# Side-chain swaps in a minibinder against ureidoglycolate lyase

The target was ureidoglycolate lyase from the Rhizobium/Agrobacterium group.

Target sequence: MKLHARPLSAEAFSEFGEVIAHRGNERRYYFPLKSEEDLGQAFWVTKVTEAISFPFEISQMERHPHSDQAFFPLSGQRMLIVVCPTLADGGPDLSDLRAFVSEPGQGILYHRNVWHSGMSVLDLPSEFVVTMAMERSAADTDIFLPLDKPFHVDFKELV

Starting binder sequence: MTLEELAEEGVDQEALRRAIKRNGIDPKKAEITLERLDEDRARVTFTFEGNKALYLVSVTFRLLR

All structures were predicted, and every statement about binding was computed from them rather than measured.

## The paired strand

The first design swapped Val59 to Ile and Phe61 to Leu in the binder's third strand. Both original residues rested against target Ala139, and Val59 also touched target Thr141. Predicted affinity was higher, and this design became the running best, the basis for further swaps until bettered. Ile59 kept only the Thr141 contact, Leu61 stayed on Ala139, and binder Arg22 gained packing against target Glu135. The hydrophobic fit may have improved, though neither swap could be credited alone.

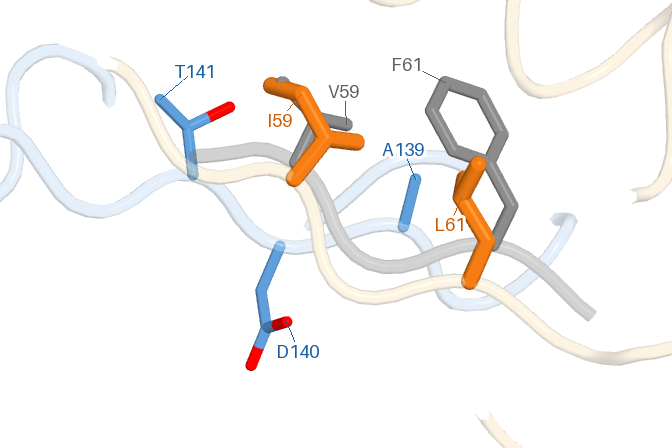
Val59 to Ile and Phe61 to Leu near target Ala139 and Thr141, with old side chains gray, new ones orange and target residues blue. The close-ups each come from a single predicted structure, whose polar contacts are dashed; some don't hold up in repeat predictions, and the text doesn't count them.

Next came Ser58 to Lys and Thr60 to Tyr. Ser58 paired its backbone with target Asp142 and touched target Phe144, while Thr60 held target Asp140 through backbone and side-chain hydrogen bonding. By the model, this design was less likely to bind. Backbone pairing survived, but Tyr60 replaced the side-chain bond with packing, and binder Ile59 left target Thr141. Larger residues may have fitted this stretch poorly.

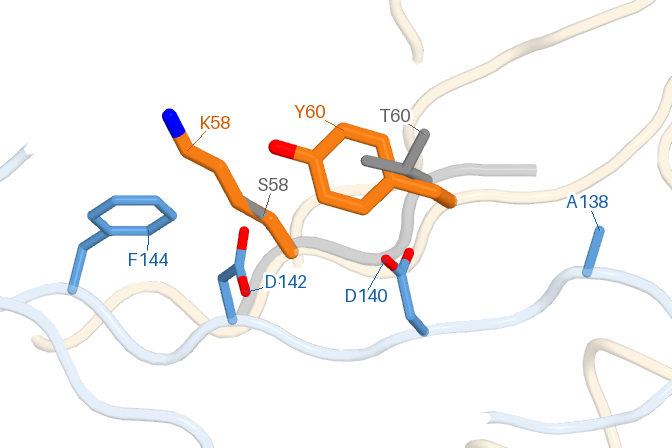
Ser58 to Lys and Thr60 to Tyr beside target Asp140, Asp142 and Phe144.

Leu56 to Tyr was combined with Thr60 to Glu, again opposite target Asp140. Leu56 shared a backbone hydrogen bond with target Phe144 and lay against its ring and Pro146. Predicted affinity was far lower. Tyr56 kept those contacts and added a hydrogen bond to target Gln60, but the backbone of Glu60 paired with target Ala139 instead. Repulsion between Glu60 and Asp140 plausibly disturbed the strand.

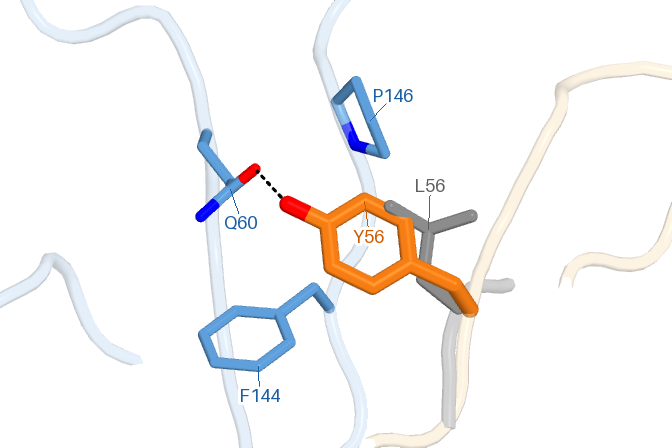
Leu56 to Tyr with target Gln60, Phe144 and Pro146.

Another design swapped Ala53, which had no steady partner, to Arg, and Leu56, on target Phe144 and Pro146, to Lys. The model made it more likely to bind, and it became the running best. Arg53 formed a salt bridge with target Asp89 and lay along Leu145, while Lys56 preserved the leucine's contacts. The new charge pair was a likely explanation, although it was not tested alone.

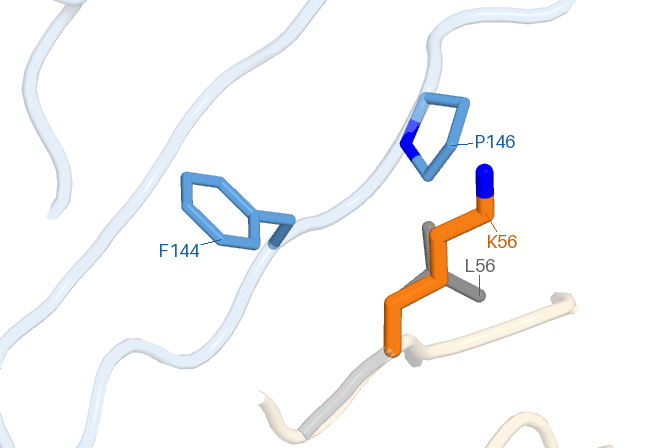
Leu56 to Lys against target Phe144 and Pro146.

## The helix and the acidic patch

In the binder's second helix, Arg18 was swapped to Lys and Arg22 to Glu. Arg18 had bonded to target Glu135 and Ser137. Arg22 had formed salt bridges with target Glu36, Asp38 and Glu135 and touched Leu39 and His66. Predicted affinity was much lower. Lys18 retained only the salt bridge, and Glu22 put a negative charge beside Glu135, probably turning attraction into repulsion.

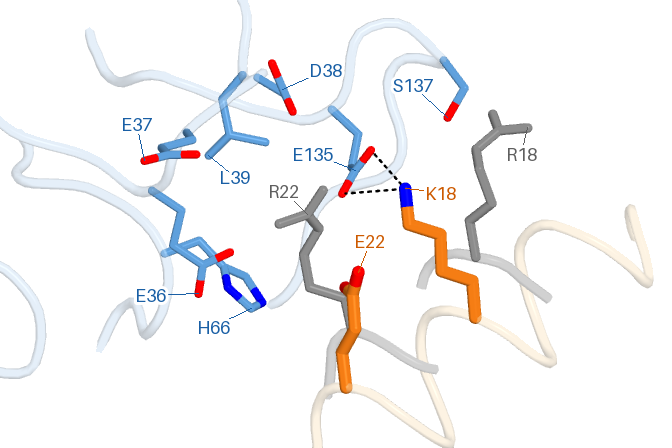
Arg18 to Lys and Arg22 to Glu among target Glu36, Asp38, Glu135 and Ser137.

## The hydrophobic surface and its neighboring loop

Tyr55 to Trp and Val57 to Glu altered the binder residues covering target Trp115 and Leu145, and target Ile143, respectively. The design was far less likely to bind, by the model. Trp55 reached further, adding target Gly90, Gly91 and Ile143, and Glu57 remained on Ile143. The cost of holding a charge against a hydrophobic side chain may have outweighed the extra contact.

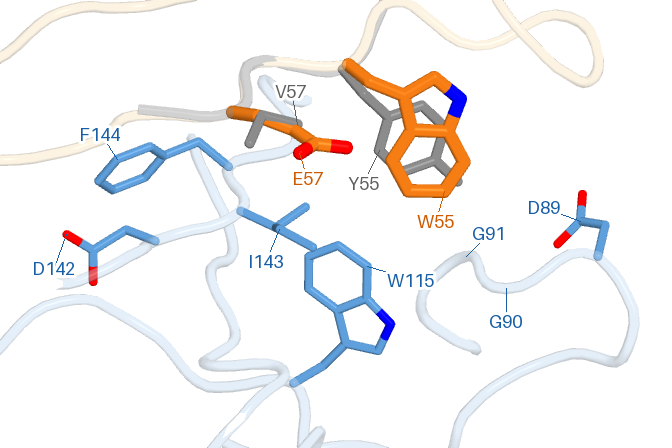
Tyr55 to Trp and Val57 to Glu near target Gly90, Gly91, Trp115 and Ile143.

The same positions, with the same hydrophobic partners, then received Tyr55 to Phe and Val57 to Arg. Predicted affinity was far below that of the running best. The binder could not be placed reliably on the target, so no contacts were available to explain the result.

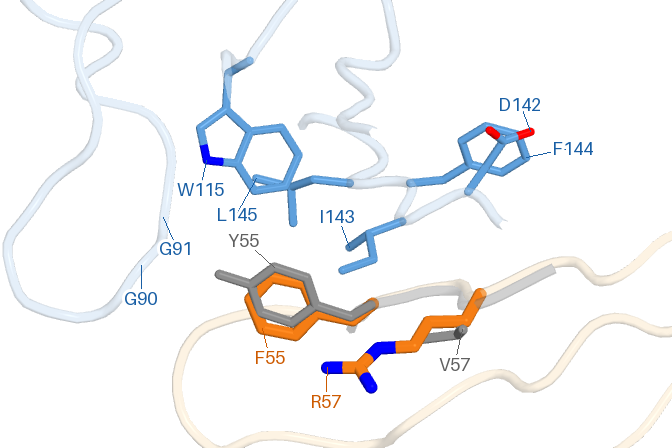
Tyr55 to Phe and Val57 to Arg with target Trp115, Ile143 and Leu145.

Asn51 to Tyr, in a binder loop, was paired with Arg53 to Leu. Asn51 had touched target Asp89, the salt-bridge partner of Arg53. Modelled affinity was lower. Tyr51 found no stable contact and Leu53 kept only target Leu145, suggesting that hydrophobic packing could not replace the hold on Asp89.

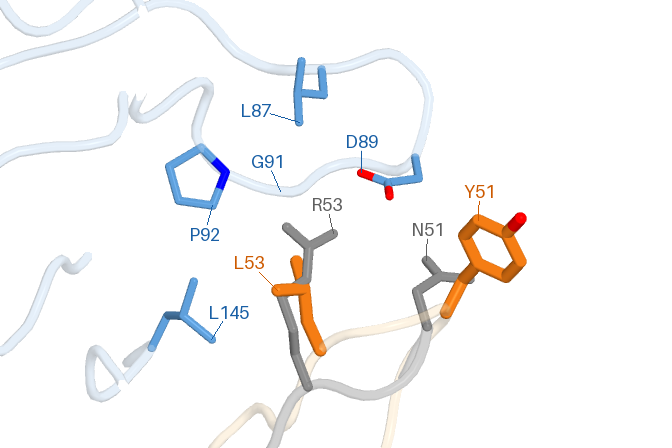
Asn51 to Tyr and Arg53 to Leu near target Asp89 and Leu145.

The following design swapped Asn51, beside target Asp89, to Arg, and Val57, on target Ile143, to Lys. It was less likely to bind, according to the model. Despite its complementary charge, Arg51 did not engage Asp89. Lys57 still touched Ile143, but presumably suited that nonpolar surface less well than valine.

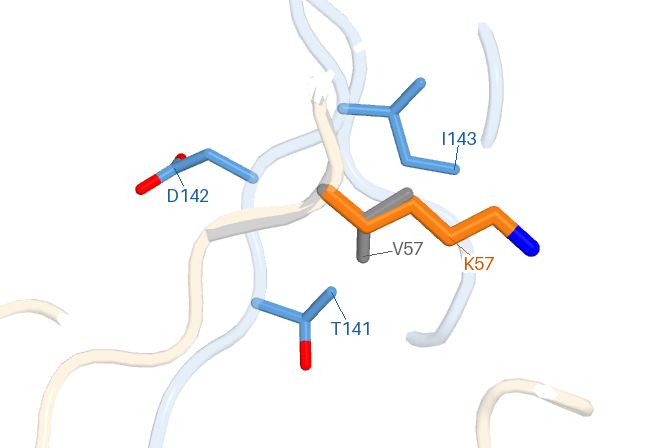
Val57 to Lys beside target Thr141, Asp142 and Ile143.

## Acidic residues across the site

Arg22 to Met and Arg53 to Tyr replaced the binder arginines facing the target's Glu36, Asp38 and Glu135 cluster and its Asp89, respectively. Predicted affinity fell steeply. Met22 nestled against target Leu39, His66 and Glu135, and Tyr53 against target Leu145, but the salt bridges were gone. Filling these spaces without positive charge appeared insufficient.

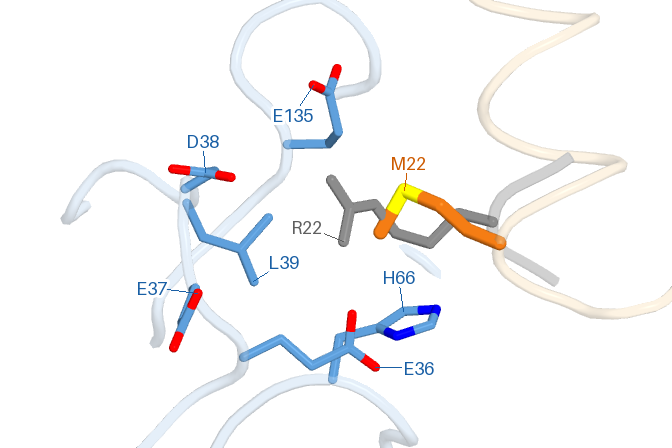
Arg22 to Met among target Glu36, Asp38, Leu39, His66 and Glu135.

Lys56 to Glu and Ser58 to Glu changed the binder residues whose backbones paired with target Phe144 and Asp142. The model rated binding far less likely. The pairing persisted, but Glu56 lost its packing against Phe144, Glu58 sat close to Asp142, and binder Asn23 lost its hydrogen bond to target Thr141. Repulsion between like charges probably contributed.

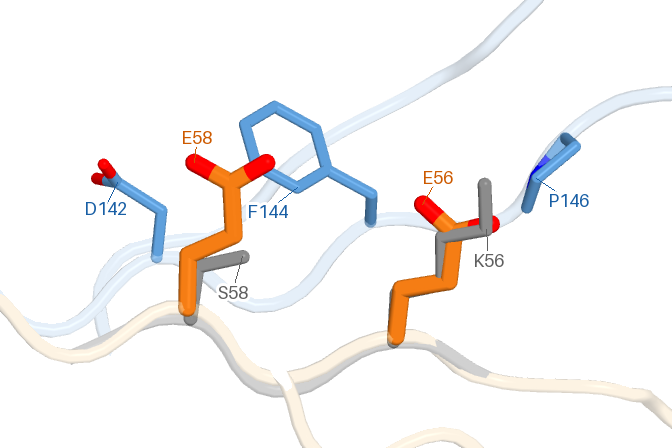
Lys56 to Glu and Ser58 to Glu opposite target Asp142, Phe144 and Pro146.

Asn51, in contact with target Asp89, was then swapped to Asp, and Arg62, which only grazed target Ser137, to Met. Computed affinity was lower. Met62 remained marginal, Asp51 had no lasting partner, and binder Arg53 and Tyr55 lost their packing against target Leu145 and Trp115, respectively. A more negative binder may have been a poorer match for this acidic site.

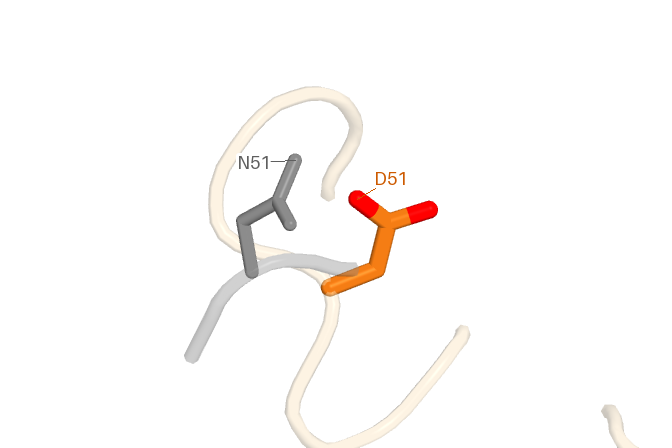
Asn51 to Asp, with the old binder laid onto the new pose and no target residue close enough to draw.

Asn51 to Arg returned alongside Thr60 to Ile, at positions that met target Asp89 and the backbone of target Asp140. Predicted affinity was much lower. Arg51 again made no steady contact, while Ile60 paired with target Ala139, as Glu60 had. That shift therefore did not require charge repulsion, and threonine's small, polar side chain may have helped keep the strands aligned.

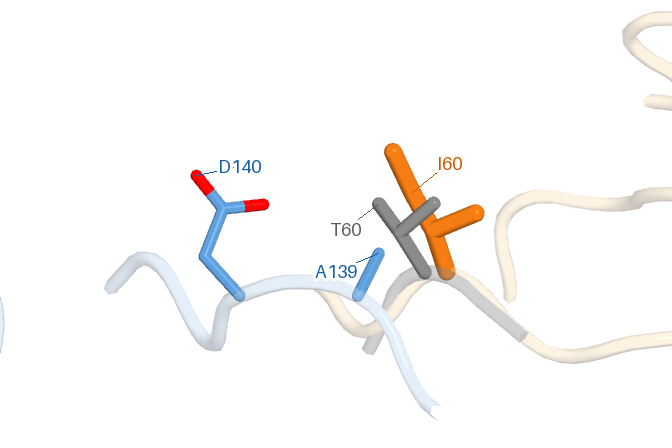
Thr60 to Ile beside target Ala139 and Asp140.

Arg22 to Tyr and Arg53 to Lys revisited the salt bridges to the target's acidic cluster and Asp89. By the model, the design was far less likely to bind. Tyr22 hydrogen-bonded to target Glu36 and touched His66 and Glu135. Lys53 met target Leu145 without bridging to Asp89, hinting that arginine's reach and broad charged group mattered as well as its sign.

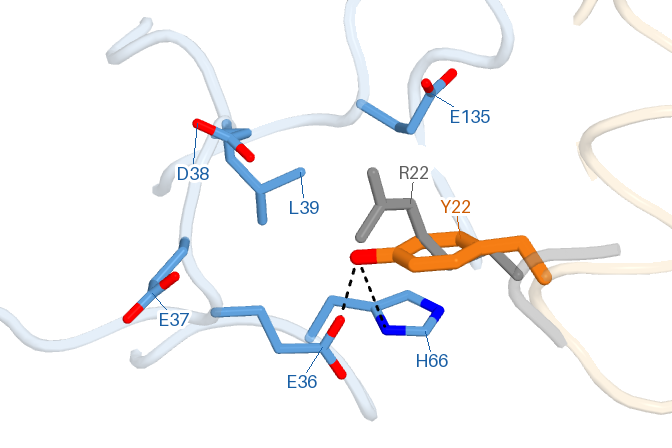
Arg22 to Tyr with target Glu36, His66 and Glu135.

Arg53, engaged with target Asp89 and Leu145, was next swapped to Ser, and Lys56, on target Phe144 and Pro146, to Ile. Modelled affinity was far lower. Ile56 reproduced the lysine's contacts whereas Ser53 lost both partners, making position 53 the likelier cause.

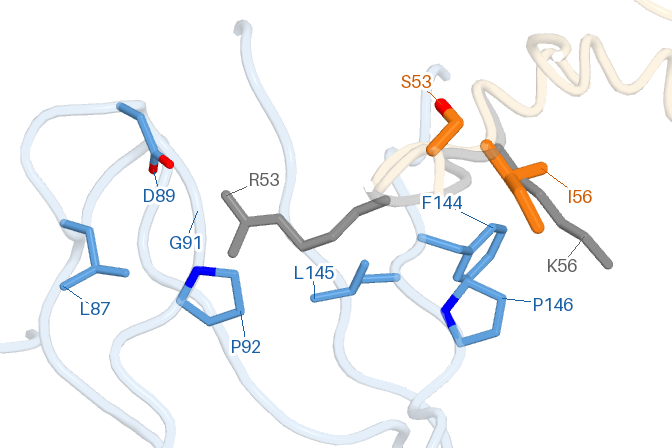
Arg53 to Ser and Lys56 to Ile near target Asp89, Phe144, Leu145 and Pro146.

## The rim of the interface

Ala30 to Ser, in a binder loop, and Gly50 to Lys, in the second strand, changed residues with no steady target contact. Predicted affinity was higher, and both swaps entered the running best. Neither new residue engaged the target, although binder Arg53 gained contact with target Gly91 and binder Ile59 lost target Thr141. The contacts did not clearly explain the gain.

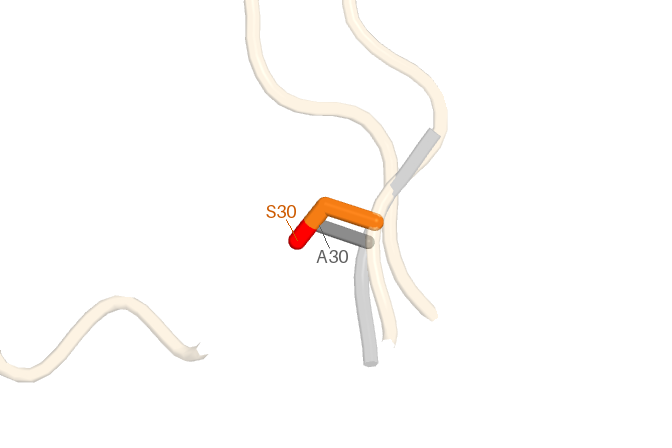
Ala30 to Ser, with no target residue near enough to draw.

Asp12 to Thr, at a loop position that brushed target Ser137, was combined with Val57 to Ser, over target Ile143. The design was less likely to bind, by the model. Thr12 made no stable contact, Ser57 only skimmed target Asp142 and Ile143, and binder Arg53 lost its salt bridge. New hydrogen bonds to target Asp89 and Pro92 apparently did not offset those losses.

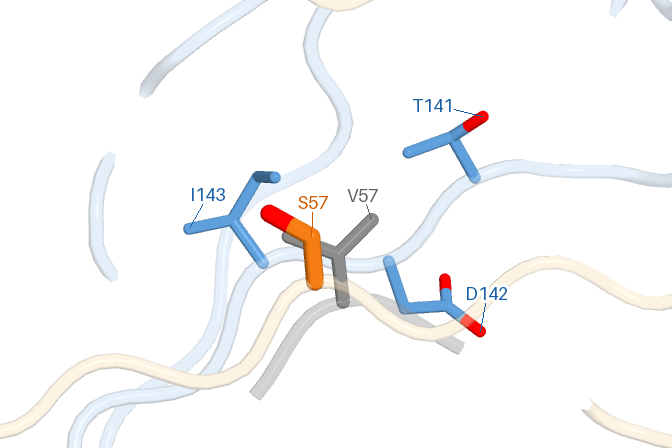
Val57 to Ser near target Thr141, Asp142 and Ile143.

## What the target wants from a binder

The best design overall carried Ala30 to Ser, Gly50 to Lys, Ala53 to Arg, Leu56 to Lys, Val59 to Ile and Phe61 to Leu. Its interface was modelled with confidence, and its predicted affinity was far higher than that of the start.

Final binder sequence: MTLEELAEEGVDQEALRRAIKRNGIDPKKSEITLERLDEDRARVTFTFEKNKRLYKVSITLRLLR

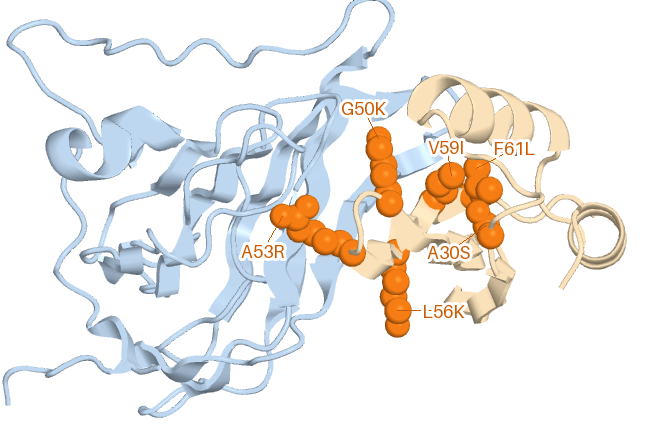
The final complex, with the target pale blue, the binder pale orange and side chains that differ from the start as orange spheres.

The predictions favored a binder strand whose positions 56, 58 and 60 paired with the backbone of target Phe144, Asp142 and Asp140, flanked by positive charge. Binder Arg18 and Arg22 met the target's acidic patch around Glu135, while Arg53, accompanied by Asn51, held target Asp89. Binder Asn23 added hydrogen bonds to target His66 and Thr141. Along the strand, the preferred side chains were tyrosine at 55 against target Trp115 and Leu145, lysine at 56 along target Pro146, a compact hydrophobic valine at 57 on target Ile143, small hydroxyl-bearing residues at 58 and 60, and leucine at 61 on target Ala139.

The predictions disfavored acidic residues facing the target's carboxylates, replacement of Arg22 or Arg53, charged or polar residues at 57, and larger residues at 60. Because the swaps always came in pairs, each preference remained an inference about predicted binding.